# Substitutions in a nanobody against a Frankiaceae SnoaL-like domain protein

The target was a SnoaL-like domain-containing protein from Frankiaceae.

Target sequence: MSSPVGRNDIVVGAGADPAGADTIVELLTLGLSAWTERDADRRRKILADCCAPDVVYVSPLGAATGLDQFTDLIGEVQRGYPGYRPVRTTAIDLHHRNARLEWAFRDSAGRTTLTGLDILVFSDEPLIVAMTAFFGPTPPIRYTYGSVGLPR

Starting nanobody, numbered sequentially: QVQLVESGGGLVQAGGSLRLSCAASGSISSINRMGWYRQAPGKERELVAAISSSGRIFYADSVKGRFTISRDNAKNTVYLQMNSLKPEDTAVYYCNFRDFGSYKGRTPPGRYWGKGTPVTVSS

This is the structural model for those sequences.
């Protein structure tokens, strides 16, 4: 039994260049590693290797614009979740310069405390210019629209 | 005031080699990315290769295996070794440096371009 590594982690869809796929995987892997780097200066250097200097990050944890704010936001999260690290749990799904992926926040015993989905936008350099994250499973539809303003 | 100076372009027969270099003059505290772009007549400028300060490298598919990018951080210089050149590689080659600043640093981010060095590959 053998496992391919790296390059099979991405689906390249419409408008994306397959020649850039390895770089996208490397950028996203590097970006996830920033969440385990505890030194703020080294963490900022990691982010500078994968993100634009005016990168925007938004999630339920907060919002950051630029490398310094993003560095600080990650530091706040690390203090709230000591010993936890994100692990990507899906392939990267890429079309044009947009990607989506899912992740889990896991401790050293492999226990998952939080899961999420990231949507990312890349420049043509490529660098990450935007990240939007949602946490937890996608909410199911629980209501039918029909009773607001109208009798049945 | 940062100036980028390219050298090493010229005319070469197909199958030949050229080595481009690009050095920064002036004061730059750090350079996060160094890269080479090219623009052929009638085409858009395209990224050829880039190298980060940590040594991460990107190549366009059209040059993979033929071109090698490297950098000398002490000299703020980037190199492009171009082997097995094809007529399709004919273009003006531009170097590009990106400075993303440092954590809570005093220097704003910067983006610098060279004026370009022509490369012609004859058949």
């Amino acid at each position: 039994m053998s496992s391919p590594v790296g390059r099979n982690d991405i689906v390249v869809g419409a408008g994306a260049d397959p020649a850039g796929a390895d770089t996208i995987v490397e950028l996203l892997t590097l970006g996830l590693s920033a969440w385990t780097e505890r030194d703020a200066d080294r963490r900022r250097k990691i982010l500078a290797d994968c993100c634009a200097p005016d990168v925007v990050y938004v999630s339920p944890l907060g919002a950051a614009t630029g490398l310094d704010q993003f560095t600080d936001l990650i530091g706040e999260v690390q203090r709230g979740y000591p010993g936890y690290r994100p692990v990507r749990t899906t392939a990267i799904d890429l079309h044009h310069r947009n990607a989506r992926l899912e992740w889990a926040f896991r401790d050293s015993a492999g226990r998952t405390t939080l899961t999420g989905l990231d949507i990312l936008v890349f420049s043509d350099e490529p660098l990450i210019v935007a990240m939007t994250a949602f946490f937890g499973p996608t909410p199911p539809i629980r209501y039918t629209y029909g009773s607001v303003g109208l009798p049945r | 005031q940062v100036q980028l100076v390219e050298s090493g372009g010229g005319l070469v027969q197909a199958g030949g080699s050229l080595r481009l270099s690009c050095a920064a003059s002036g004061s730059i505290s750090s350079i996060n990315r160094m890269g080479w772009y090219r623009q052929a007549p009638g085409k858009e400028r395209e990224l050829v290769a880039a190298i980060s300060s940590s040594g991460r490298i990107f190549y366009a598919d059209s040059v993979k295996g033929r071109f090698t990018i490297s950098r000398d951080n002490a000299k703020n210089t980037v190199y492009l070794q171009m082997n097995s050149l094809k007529p399709e590689d004919t273009a003006v080659y531009y170097c590009n440096f990106r400075d993303f600043g440092s954590y809570k640093g005093r220097t704003p981010p910067g983006r610098y371009w060279g004026k370009g060095t022509p490369v012609t590959v004859s058949s």

All structures and outcomes were computed by modelling, and none was measured.

## Round 1: F58V+F100L+Y103Q

With F58V+F100L+Y103Q, the binder was predicted to fall far short of the starting design. In CDR2, F58 had rested on target T23. In CDR3, F100 had lain against target A48, P53, L67 and L127, while Y103 had covered the target's helical surface around R44 and hydrogen-bonded to its D72. The variant could not be placed confidently, and the starting design remained the current lead. Losing aromatic surface probably hurt, though the substitutions could not be separated.

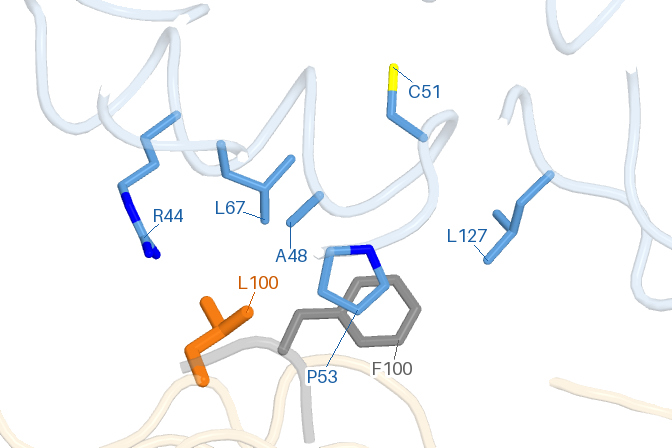
F100L among target R44, A48, P53, L67 and L127, with the old side chain gray, the new one orange and target residues blue. Dashes in these pictures mark polar contacts in a single prediction; some don't hold up in repeat predictions, and the text doesn't count them.

## Round 2: R98W+S102G+P109S

For R98W+S102G+P109S, all in CDR3, predicted binding was much higher, and the variant became the current lead. R98 had formed a salt bridge with target E125, whereas W98 packed against target P53, E125 and L127. Position 102 only grazed the target before and after, and S109 gave up most of the proline's contact with target P53. Elsewhere, binder R56 gained packing on target D49, and binder F100 lost it on target L127. A broad indole on a partly nonpolar patch was the likeliest source of the gain, although it was not added alone.

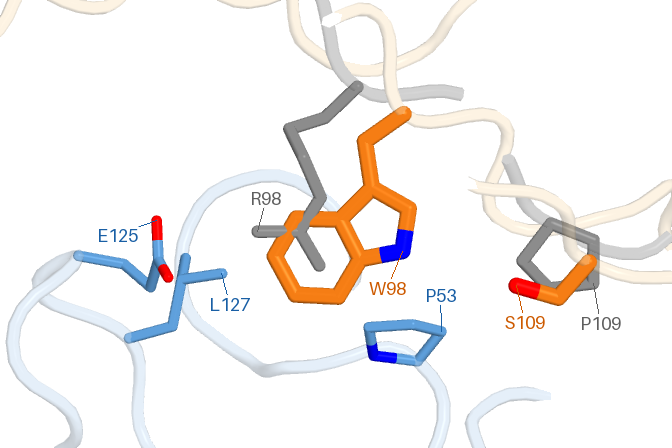
R98W and P109S beside target P53, E125 and L127.

## Round 3: F58L+F100W+G102A

F58L+F100W+G102A was predicted to be strongly unfavorable for binding. Binder F58 had packed on target T23 and P126, and binder F100 on target A48, P53 and L67. No reliable pose emerged. Leucine may have covered too little, or tryptophan may have crowded its site.

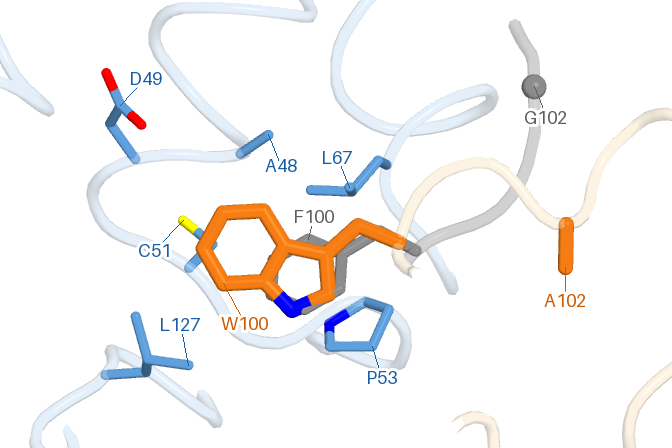
F100W and G102A laid onto the earlier pose, with target A48, P53, L67 and L127.

## Round 4: R33N+S54N+R56K

Modelled binding under R33N+S54N+R56K was severely impaired. R33 in CDR1 had hydrogen-bonded to the backbone of target E125 and packed on target L127. In CDR2, S54 had hydrogen-bonded to target D49, and R56 had lain along target L30 and D49. The variant had no dependable pose. Both replacements for arginine offered less reach and fewer hydrogen-bond donors, a plausible handicap on this acidic surface.

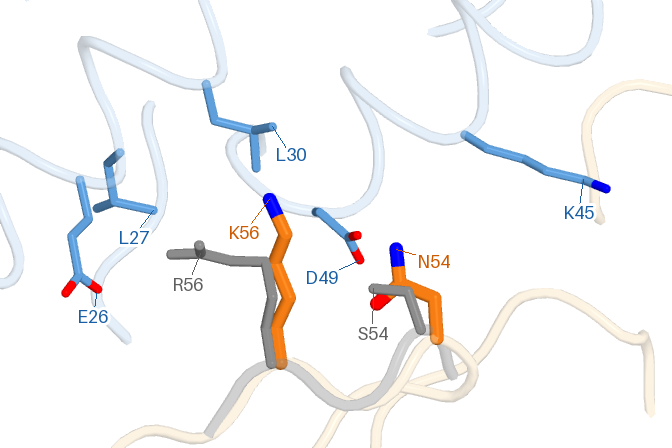
R56K and S54N laid onto the earlier pose, near target E26, L30 and D49.

## Round 5: G102R+R111F

Grafting G102R+R111F onto the current lead greatly loosened its predicted grip, leaving no convincing pose. Phenylalanine could not replace the salt bridge between R111 in CDR3 and target E125. Binder G102 had also lain near target R44, which might have repelled an arginine. Either could have been responsible.

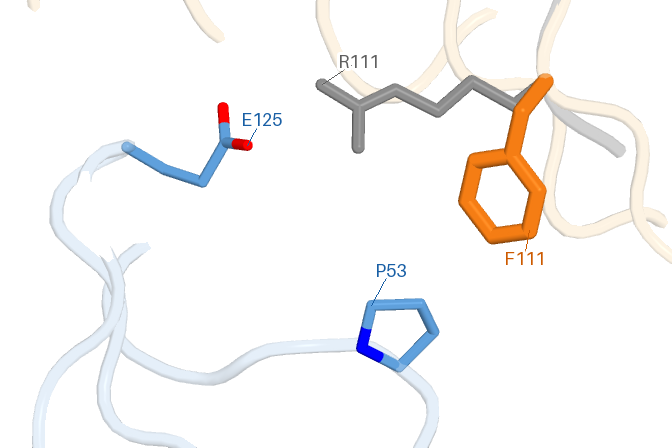
R111F laid onto the earlier pose, beside target P53 and E125.

## Round 6: R106S

The R106S variant was predicted to underperform the current lead. Neither arginine nor serine at this CDR3 position made a stable contact with the target, so the contacts did not explain the loss.

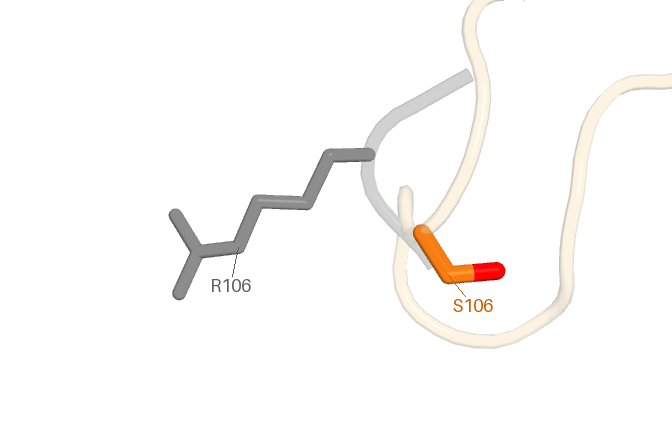
R106S, with no target residue close enough to draw.

## Round 7: F58D

For F58D, computed binding was far lower, and no trustworthy pose remained. This single substitution isolated the binder's ring that had packed on target T23 and P126. Aspartate presumably gave up that packing and brought an unwelcome negative charge near the target's acidic loop.

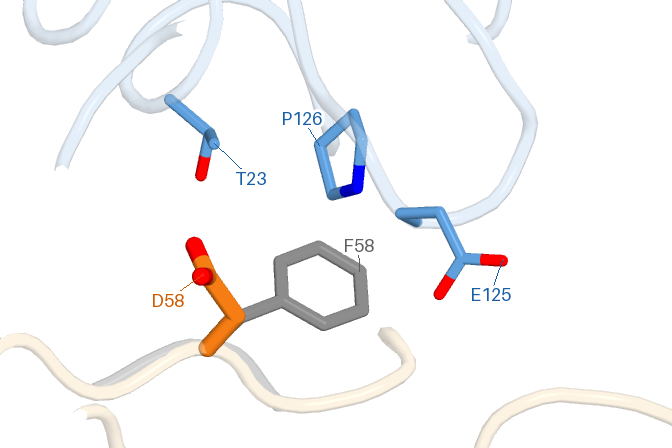
F58D laid onto the earlier pose, with target T23, E125 and P126.

## Round 8: I31D+T107G

I31D+T107G was predicted to be favorable for binding, and both substitutions were carried forward. I31 in CDR1 had made no lasting contact, but D31 formed salt bridges with target R44 and K45 and packed on target A48. Position 107 in CDR3 had no stable contact either way. Matching a carboxylate to this basic stretch of helix seemed the better explanation, though glycine may have helped through loop conformation.

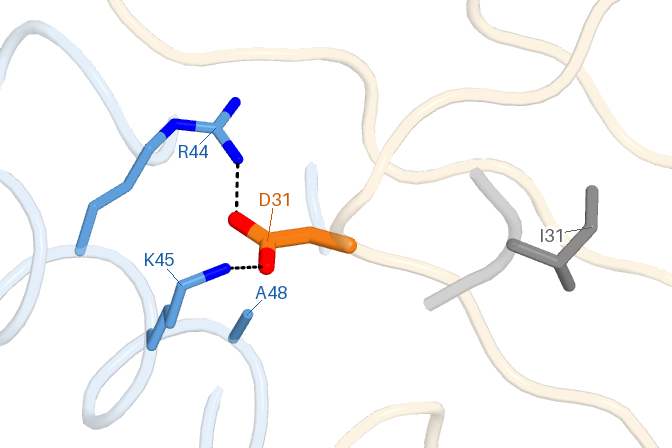
I31D with the old binder laid onto the new pose, facing target R44, K45 and A48.

## Round 9: S30K+F100W+G102M

Predicted binding under S30K+F100W+G102M was badly impaired, with no confident placement of the binder. S30 in CDR1 had brushed target K45, so lysine there risked repulsion. Tryptophan again replaced binder F100, which had fitted against target A48, P53 and L67, but its share of the loss remained unknown.

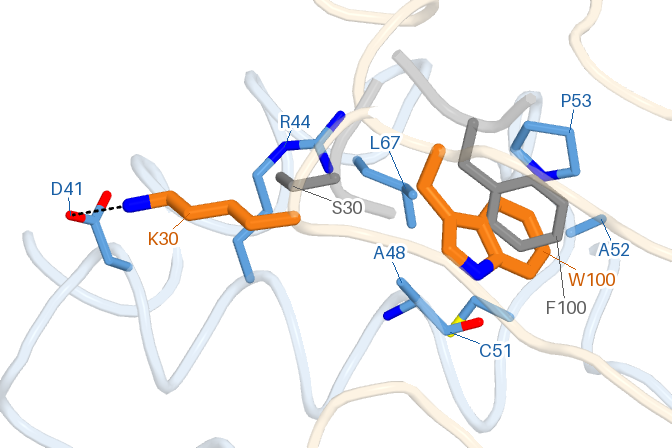
F100W and S30K with target R44, A48, P53 and L67.

## Round 10: W98K

Grafting W98K onto the current lead sharply weakened its modelled hold. Lysine formed a salt bridge with target E125 and still touched target L127, but lost the packing on target P53, and the pose shifted. Binder Y37, R56 and R111 found new polar contacts, while binder R33 lost its backbone hydrogen bond and packing with target E125, and binder D31 left target A48. Ring packing appeared to be worth more here than a charge pair, consistent with round 2.

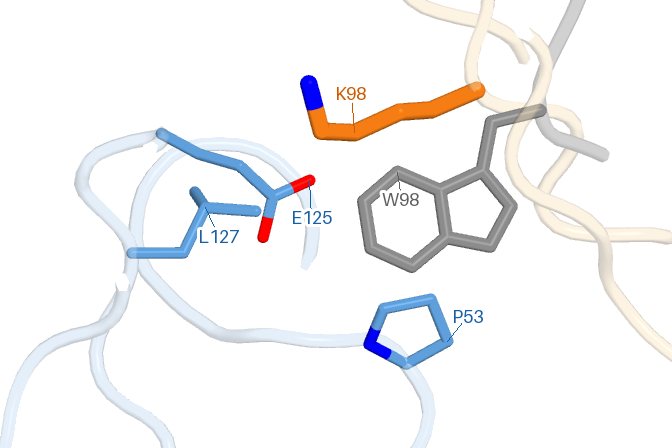
W98K beside target P53, E125 and L127.

## Round 11: D31F+F58W+R106K

The binder carrying D31F+F58W+R106K was predicted to do far worse than the current lead and yielded no reliable pose. Phenylalanine could not keep the salt bridges from binder D31 to target R44 and K45, and tryptophan may have been too large against target T23 and P126. Binder R106 had made no stable contact.

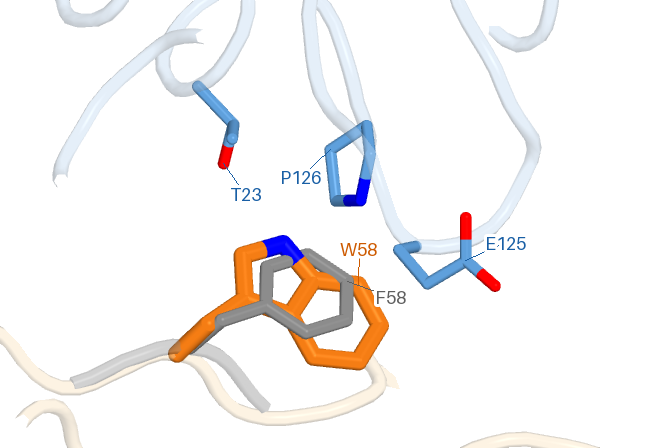
F58W with target T23, E125 and P126.

## Round 12: D31S+R56K+S109G

For D31S+R56K+S109G, expected binding was much lower, and the pose was unresolved. Serine removed the binder's charge opposite target R44 and K45. Binder R56 had paired with target E26 and packed on target L30 and D49; lysine kept the charge but lacked the flat guanidinium group. Binder S109 had no lasting contact, so the other two substitutions were the likelier causes.

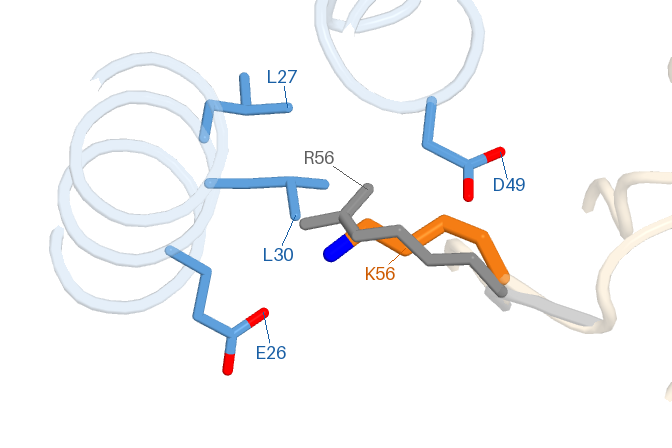
R56K laid onto the earlier pose, with target E26, L27, L30 and D49.

## Round 13: G102T

G102T was predicted to favor binding and gave the new current lead. Threonine, like glycine, made only glancing contact with target R44 and D68, so the contacts did not account for the gain. It may have steadied CDR3 between binder F100 and Y103.

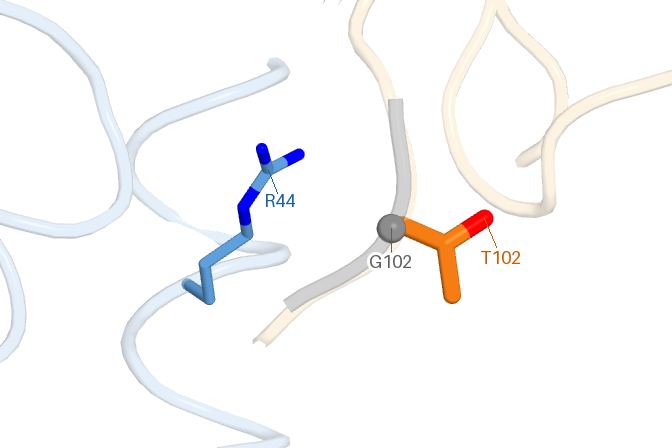
G102T near target R44.

## Round 14: W98I

Computed binding under W98I was impaired. Isoleucine kept the packing on target P53 and E125 but no longer reached target L127. Binder G101 and R111 gained contacts, while framework Y37 and L47 lost theirs with target E125, and binder D31 lost its packing on target A48. Hydrophobicity alone seemed insufficient without the indole's breadth.

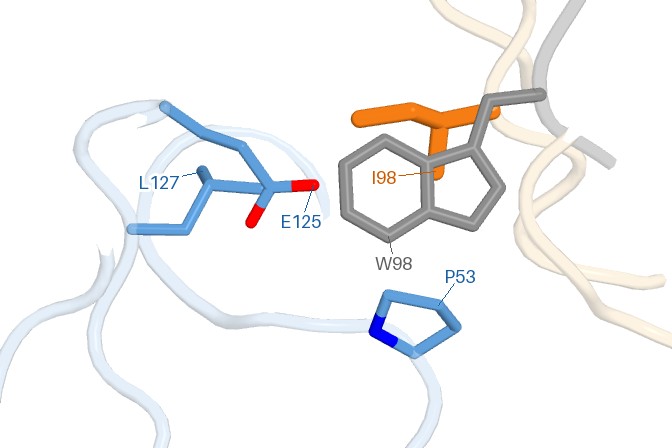
W98I beside target P53, E125 and L127.

## Round 15: D31N+R33E+F100Y

Grafting D31N+R33E+F100Y onto the current lead greatly loosened its predicted grip, and no credible pose was found. Asparagine neutralized the binder's partner for target R44 and K45. Glutamate put a like charge where binder R33 had formed a salt bridge with target E125, and tyrosine added a hydroxyl to the ring lying on target P53, L67 and L127. Any of these could have contributed.

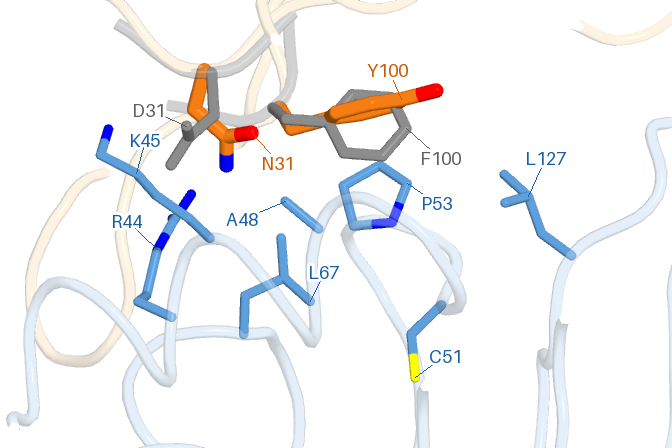
F100Y and D31N laid onto the earlier pose, with target R44, K45, A48, P53, L67 and L127.

## What the target wants from a binder

The best design came from round 13 and carried I31D+R98W+S102T+T107G+P109S relative to the start. Its modelled interface was confident, and its predicted binding was far better than the starting design's.

Final sequence: QVQLVESGGGLVQAGGSLRLSCAASGSISSDNRMGWYRQAPGKERELVAAISSSGRIFYADSVKGRFTISRDNAKNTVYLQMNSLKPEDTAVYYCNFWDFGTYKGRGPSGRYWGKGTPVTVSS

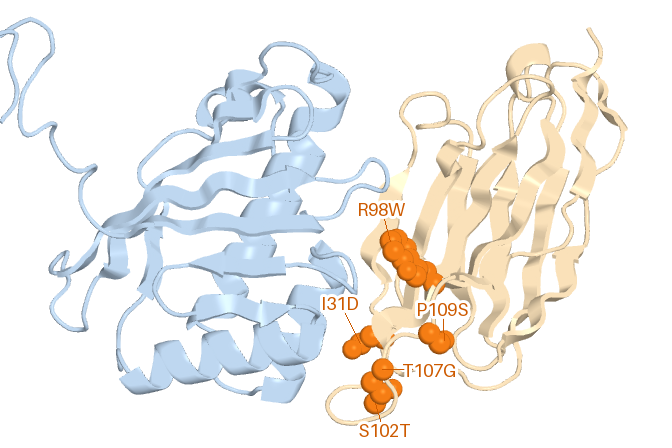
The final complex, with the target pale blue, the binder pale orange and side chains that differ from the start as orange spheres.

The predictions favored aromatic packing flanked by matched charges. Single substitutions supported binder W98, spanning target P53, E125 and L127, and binder F58, on target T23 and P126. Binder F100 and Y103 covered the surface from target P53 to R44 and D72, though they were only changed in combinations.

Around these rings, the models favored an acid at binder position 31 facing target R44 and K45, arginines at binder 33 and 111 facing target E125, and binder R56, S52 and S54 toward target E26 and D49. Binder T102 and R106 were also preferred, for reasons the contacts did not reveal.

The predictions argued against lysine or isoleucine at binder 98, an acid at 58 and serine at 106. Less directly, they warned against resizing the other interface rings or removing the paired charges, since even conservative swaps appeared in combinations that lost a confident pose.